# An antibody Fv against a cyanobacterial MerR family regulator

The target was a MerR family DNA-binding transcriptional regulator from Cyanophyceae, possibly a single domain of it.

Target sequence: MLLQEKTKQIGTVASLSGVPIKTIRYYEELGLLKASGRTEGGFRLFESDVLSRLHFIKRSQSLGLSLLEIKEFLDVHDQGDLPCEHIKVKLYHVREITYD

The binder was an antibody Fv, beginning as: VH: EVQLVESGGGLVQPGGSLRLSCAASGFDEGDYYDHWVRQAPGKGLEWVASIDTFDGVTYYADSVKGRFTISADTSKNTAYLQMNSLRAEDTAVYYCARPDDSIVDGEVLMAYWGQGTLVTVSS VL: DIQMTQSPSSLSASVGDRVTITCRASQSISDDLAWYQQKPGKAPKLLIYSASGLRSGVPSRFSGSRSGTDFTLTISSLQPEDFATYYCQQYYSTPRTFGQGTKVEIK

The site combined a helical surface (Ile10 to Ser15, Ile21, Lys22, Arg25, Glu28 and Glu29) with a hairpin running from Arg38 through Glu40, Gly41 and Gly42 to Phe43 and Arg44. Binder residues carry the prefix H: (heavy chain) or L: (light chain), and target residues carry none. Numbering is sequential along each chain and follows no antibody scheme.

All structures and outcomes were computed, with effects judged at the predicted interface, and none was measured. Each trial modified the incumbent, the best design up to that point, and was compared with it.

## The hairpin and the helical surface

Trial 1 combined H:aspartate 52 to tryptophan, L:tyrosine 91 to lysine and L:arginine 96 to tyrosine. Predicted binding fell sharply. H:Asp52 had formed salt bridges with Arg38 and Arg44, L:Tyr91 had rested on Phe43, and L:Arg96 had hydrogen-bonded to the Gly41 backbone. The variant could not be placed reliably on the target. Losing an acid between arginines was a plausible cause, though any of the replacements could have contributed.

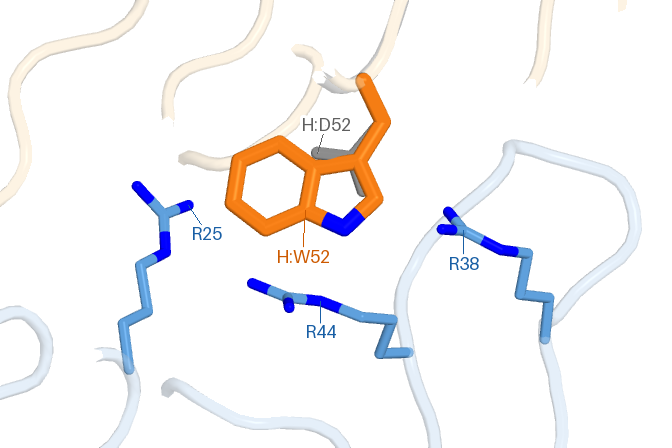
H:Aspartate 52 to tryptophan, laid onto the earlier design's pose near Arg25, Arg38 and Arg44, with the old side chain gray, the new one orange and target residues blue. These views use one predicted model apiece and draw its polar contacts as dashes; some don't hold up in repeat predictions, and the text doesn't count them.

Trial 2 made H:glutamate 29 to proline and H:aspartate 105 to leucine. The variant was predicted to bind about as strongly as the incumbent. Proline lost a backbone hydrogen bond to Lys22, while H:Tyr32 gained packing there. Leucine gave up the aspartate's hydrogen bonds to Thr12 but lay against Gly11 and Thr12, so nonpolar contact may have offset the polar losses.

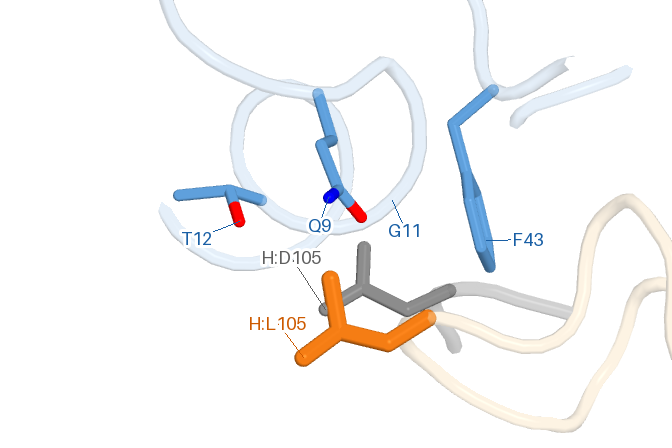
H:Aspartate 105 to leucine, with Gln9, Gly11, Thr12 and Phe43.

Trial 3 changed L:serine 93 to lysine. Affinity was estimated to be close to the incumbent's. Like serine, lysine leaned on Glu40, forming no salt bridge despite the opposite charges. A new salt bridge elsewhere, from H:Asp28 to Lys22, brought no evident benefit, and the starting design remained the incumbent.

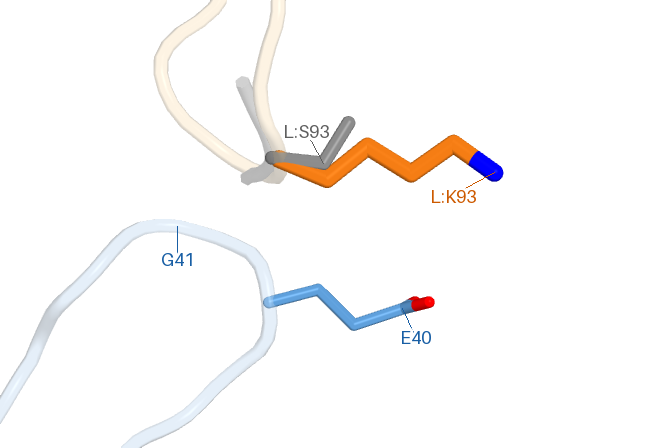
L:Serine 93 to lysine, with Glu40 and Gly41.

Trial 4 paired H:phenylalanine 54 to glutamine with H:aspartate 105 to serine. Predicted binding went up. Phenylalanine had lain across Glu28, Glu29 and Arg44, whereas glutamine packed against Arg25 and hydrogen-bonded to its backbone and to Glu28. Serine lost the hold on Gly11 and Thr12 and only grazed Phe43. H:Asp55 gained a salt bridge with Arg44, and H:Asp52 lost its packing on Arg38. An amide may have suited this charged patch, but the replacements were not tested apart. Both were carried forward.

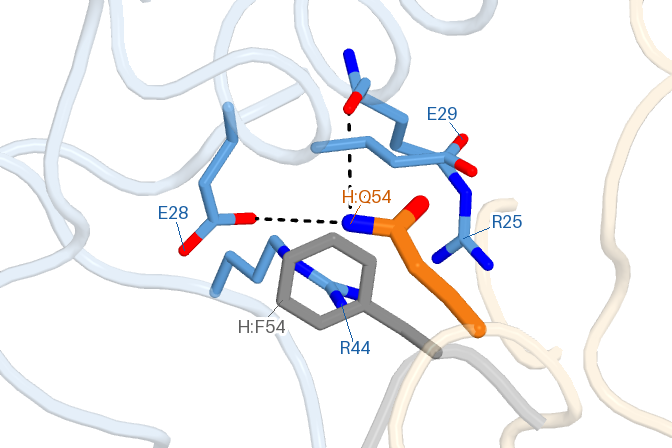
H:Phenylalanine 54 to glutamine, with Arg25, Glu28, Glu29 and Arg44.

## Around the turn and Phe43

Trial 5 introduced L:aspartate 32 to methionine, L:serine 93 to asparagine and L:threonine 94 to isoleucine. The variant was predicted to bind less strongly. Methionine reached Phe43, which aspartate had only brushed, and asparagine hydrogen-bonded to Glu40. Isoleucine kept the main-chain bond to Glu40 and packed against Gly41, but lost threonine's side-chain bond to the Glu40 backbone. That loss may have outweighed the new contacts.

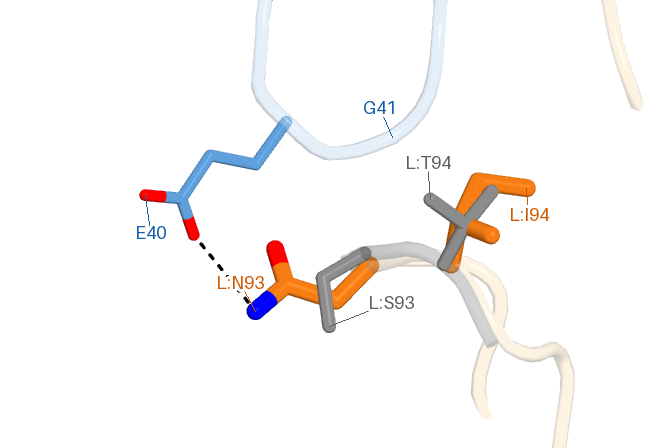
L:Threonine 94 to isoleucine and L:serine 93 to asparagine, with Glu40 and Gly41.

Trial 6 made H:isoleucine 103 to arginine and L:aspartate 32 to isoleucine. Estimated affinity was far below the incumbent's, and no dependable pose emerged. The old residues had only skimmed Ile21 and Phe43, respectively, so lost contacts did not explain the result. Added positive charge facing a basic site, or altered loop shape, might have been responsible.

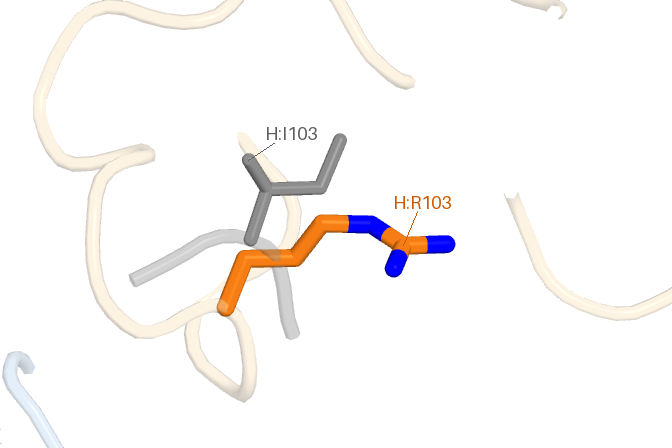
H:Isoleucine 103 to arginine, with no target residue close enough to be drawn.

Trial 7 combined H:tyrosine 32 to glutamine, H:glutamate 107 to tyrosine and L:tyrosine 91 to methionine. Predicted binding dropped steeply, and the complex became uncertain. H:Glu107 had made salt bridges with Arg25 and Arg44, hydrogen-bonded to the Arg44 backbone and packed against Ile10 and Phe43. A neutral ring could not supply that charge pairing, making this replacement the leading suspect. However, the L:Tyr91 ring against Phe43 was also removed, as was H:Tyr32, which had been only marginally in touch with Arg25.

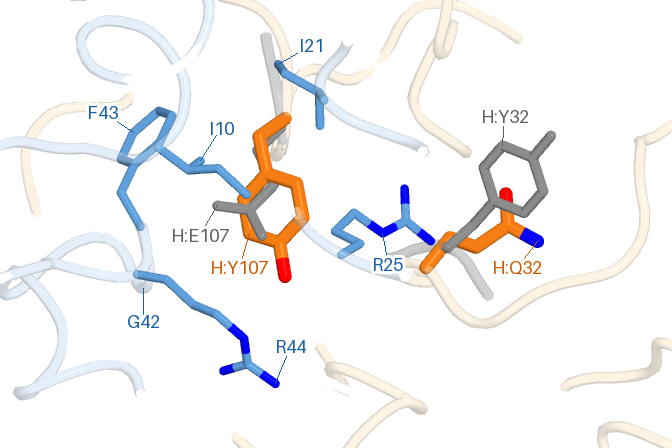
H:Glutamate 107 to tyrosine and H:tyrosine 32 to glutamine, with Ile10, Arg25, Phe43 and Arg44.

Trial 8 changed H:tyrosine 33 to serine. The variant was expected to bind far less strongly and had no credible pose. Tyrosine had covered Gly42 while hydrogen-bonding to its backbone and to Arg38. Serine retained a hydroxyl but presumably lacked both the reach for those bonds and the flat surface that fits over a glycine.

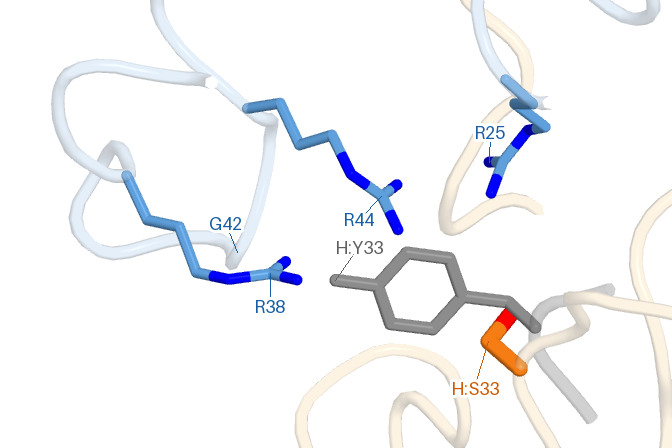
H:Tyrosine 33 to serine, with Arg25, Arg38, Gly42 and Arg44.

## CDR-H3 and its neighbours

Trial 9 made H:glutamate 29 to arginine, H:valine 104 to glutamine and L:threonine 94 to asparagine. Affinity was estimated to be lower than the incumbent's. H:Arg29 formed a new salt bridge with the target's Glu29, glutamine stayed as loosely placed near Gly11 as valine, and asparagine preserved the bonds to the Glu40 backbone. Elsewhere, H:Asp52 regained packing on Arg38, but H:Asp55 lost its salt bridge with Arg44. That loss, or extra positive charge near Lys22, may have cost more than the new pairing returned.

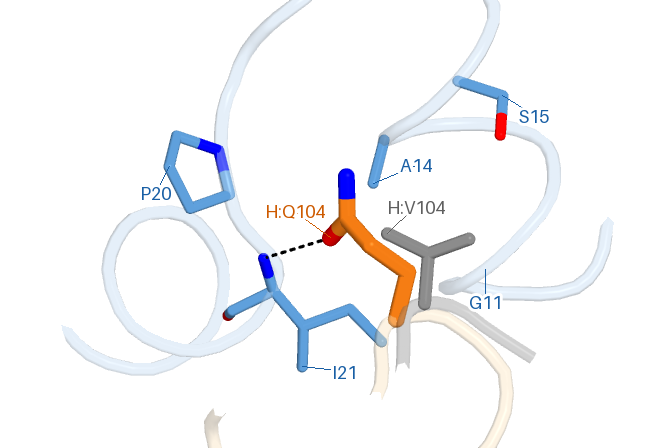
H:Valine 104 to glutamine, with Gly11, Ala14, Ser15 and Ile21.

Trial 10 changed H:valine 108 to glycine. Predicted binding went down sharply, leaving no reliable complex. Valine had nestled against Gly42 and Phe43. Glycine removed that hydrophobic side chain and may also have loosened the loop beside H:Glu107.

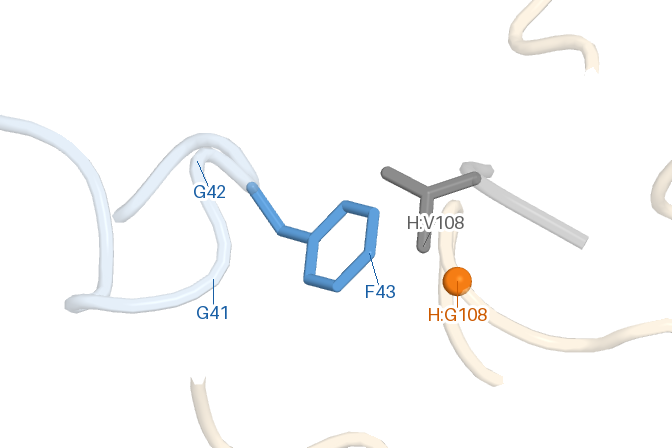
H:Valine 108 to glycine, with Gly41, Gly42 and Phe43.

Trial 11 paired H:valine 108 to threonine with L:aspartate 32 to asparagine. The variant was predicted to bind much less strongly, again without a trustworthy pose. Threonine has nearly valine's shape but would bring a hydroxyl to the contact with Gly42 and Phe43. Together with the glycine result, this suggested a need for nonpolar bulk. The light-chain replacement could not be excused, since every variant that removed L:Asp32, despite its faint contact with Phe43, had fared worse.

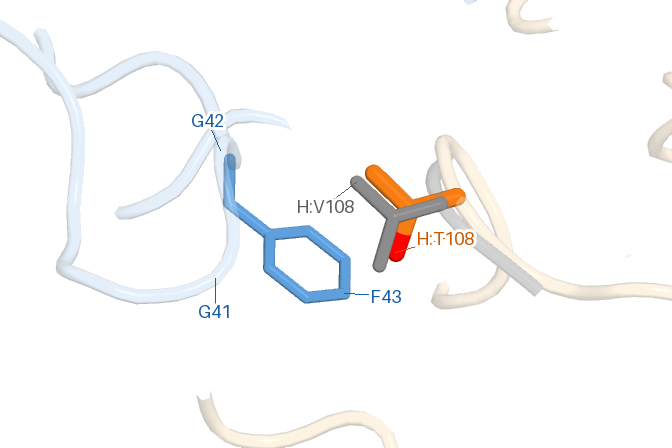
H:Valine 108 to threonine, with Gly41, Gly42 and Phe43.

Trial 12 changed H:serine 105 to tyrosine. Estimated affinity was higher than the incumbent's. Where serine had hardly reached the target, tyrosine lay against Gly11 and Thr12, and H:Val104 also settled onto Gly11. Glycine leaves a helix backbone exposed, and a broad ring probably covered that surface well. The replacement was kept.

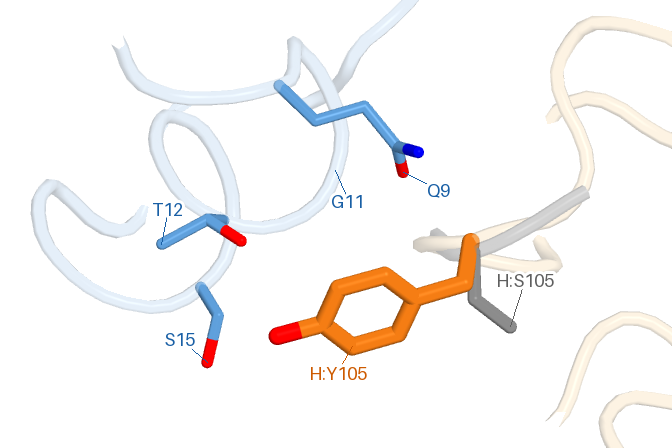
H:Serine 105 to tyrosine, with Gln9, Gly11, Thr12 and Ser15.

## The helix from Ile21 to Glu29

Trial 13 combined H:aspartate 31 to threonine, H:tyrosine 32 to serine and H:aspartate 101 to tyrosine. Predicted binding rose. Threonine hydrogen-bonded to Arg25, as the aspartate's backbone had, without placing a negative charge near Glu29. Serine remained peripheral. H:Tyr101 spread across Ile21, Lys22 and Arg25, where aspartate had packed only on Lys22. Meanwhile, H:Gln54 exchanged its Glu28 hydrogen bond and Arg25 packing for a bond to Arg44, and H:Glu29 lost its backbone bond to Lys22. Wider packing and reduced repulsion were likely contributors, though neither was isolated. This variant became the incumbent.

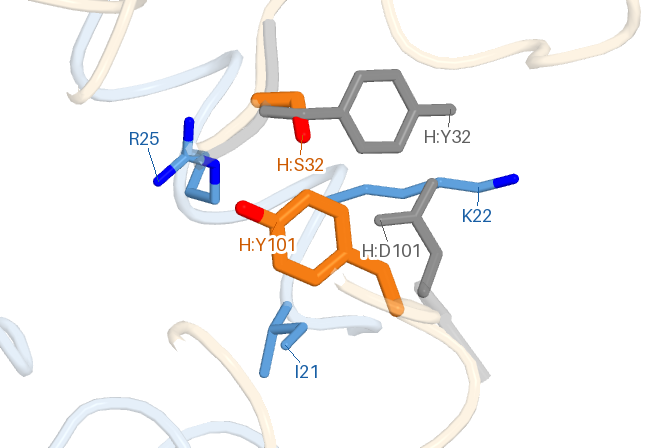
H:Aspartate 101 to tyrosine and H:tyrosine 32 to serine, with Ile21, Lys22 and Arg25.

Trial 14 changed H:glutamine 54 to isoleucine. The variant was expected to bind about as strongly as the incumbent, which was retained. Isoleucine lost the hydrogen bond to Arg44 but packed against Arg25, Glu28, Glu29 and Arg44, while H:Thr31 gained hydrogen bonds to Glu29. A polar side chain therefore seemed optional here, perhaps because charged residues also offer aliphatic surface.

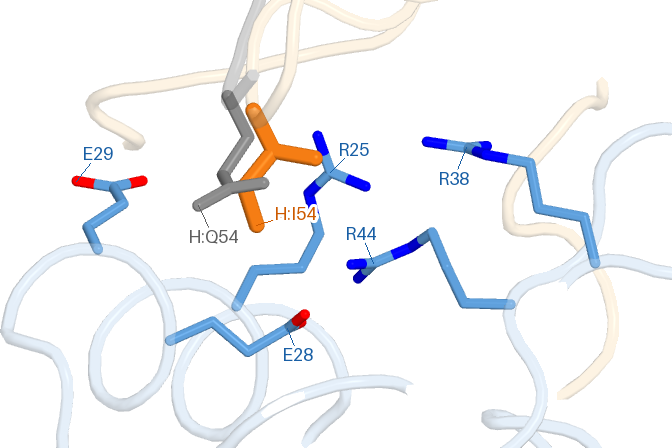
H:Glutamine 54 to isoleucine, with Arg25, Glu28, Glu29, Arg38 and Arg44.

Trial 15 restored starting residues through H:glutamine 54 to phenylalanine and H:tyrosine 105 to aspartate. Affinity was estimated to be lower than the incumbent's. Phenylalanine returned to Glu28, Glu29 and Arg44, losing the hydrogen bond. Aspartate surrendered the packing on Gly11 and Thr12 without recovering its original hydrogen bonds, and H:Tyr101 slipped off Lys22. New contacts from H:Thr31 to Glu29 and H:Asp28 to Lys22 did not compensate. Trials 12 and 14 pointed toward the lost tyrosine as the cause, without clearing phenylalanine.

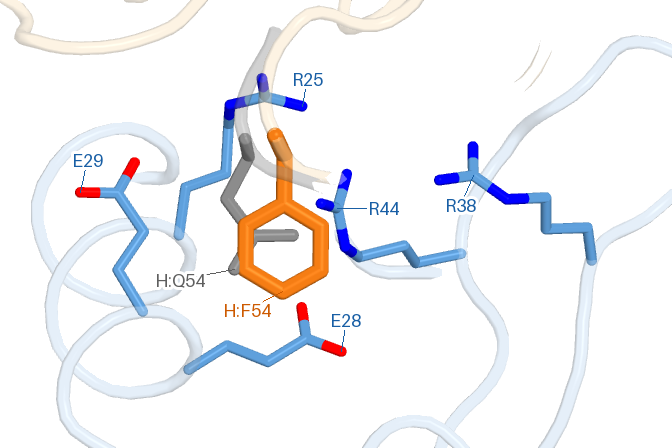
H:Glutamine 54 to phenylalanine, with Arg25, Glu28, Glu29, Arg38 and Arg44.

## The assembled interface

The best design came from trial 13. It differed from the start at H:Thr31, H:Ser32, H:Gln54, H:Tyr101 and H:Tyr105, had a confidently modelled interface and was predicted to bind far better.

Final sequence: VH: EVQLVESGGGLVQPGGSLRLSCAASGFDEGTSYDHWVRQAPGKGLEWVASIDTQDGVTYYADSVKGRFTISADTSKNTAYLQMNSLRAEDTAVYYCARPDYSIVYGEVLMAYWGQGTLVTVSS VL: DIQMTQSPSSLSASVGDRVTITCRASQSISDDLAWYQQKPGKAPKLLIYSASGLRSGVPSRFSGSRSGTDFTLTISSLQPEDFATYYCQQYYSTPRTFGQGTKVEIK

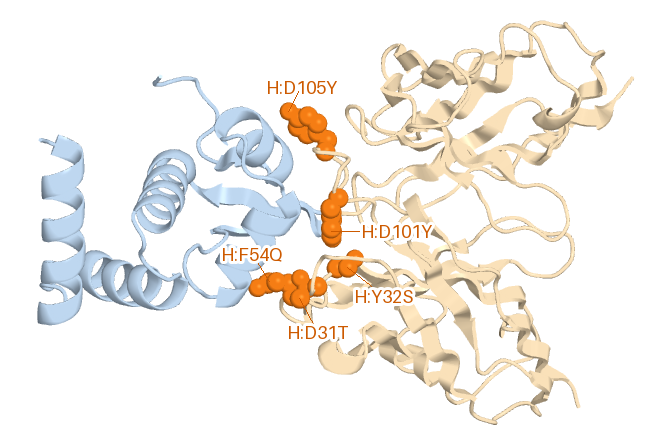
The whole final complex, with the target pale blue, the binder pale orange and side chains that differ from the start as orange spheres.

## What the target favored

The predictions favored an acidic centre, with H:Asp52, H:Asp55 and H:Glu107 facing the cluster of Arg25, Arg38 and Arg44, although none was replaced alone. The clearest requirements lay over the hairpin: a long aromatic hydrogen-bonding side chain at H:33 and nonpolar bulk at H:108. L:Tyr91 also covered Phe43, while L:Tyr92, L:Thr94 and L:Arg96 held the backbone of the turn.

On the helices, the models favored tyrosine at H:105 over Gly11 and Thr12 and, as a group, tyrosine at H:101 with small neutral residues at H:31 and H:32. H:54 accepted glutamine or isoleucine, and L:93 serine or lysine.

The predictions argued against shrinking H:Tyr33 or H:Val108. Less certainly, they disfavored exchanging the central acids for aromatic rings, adding arginine at H:29 or H:103, and replacing L:Asp32 or L:Tyr91.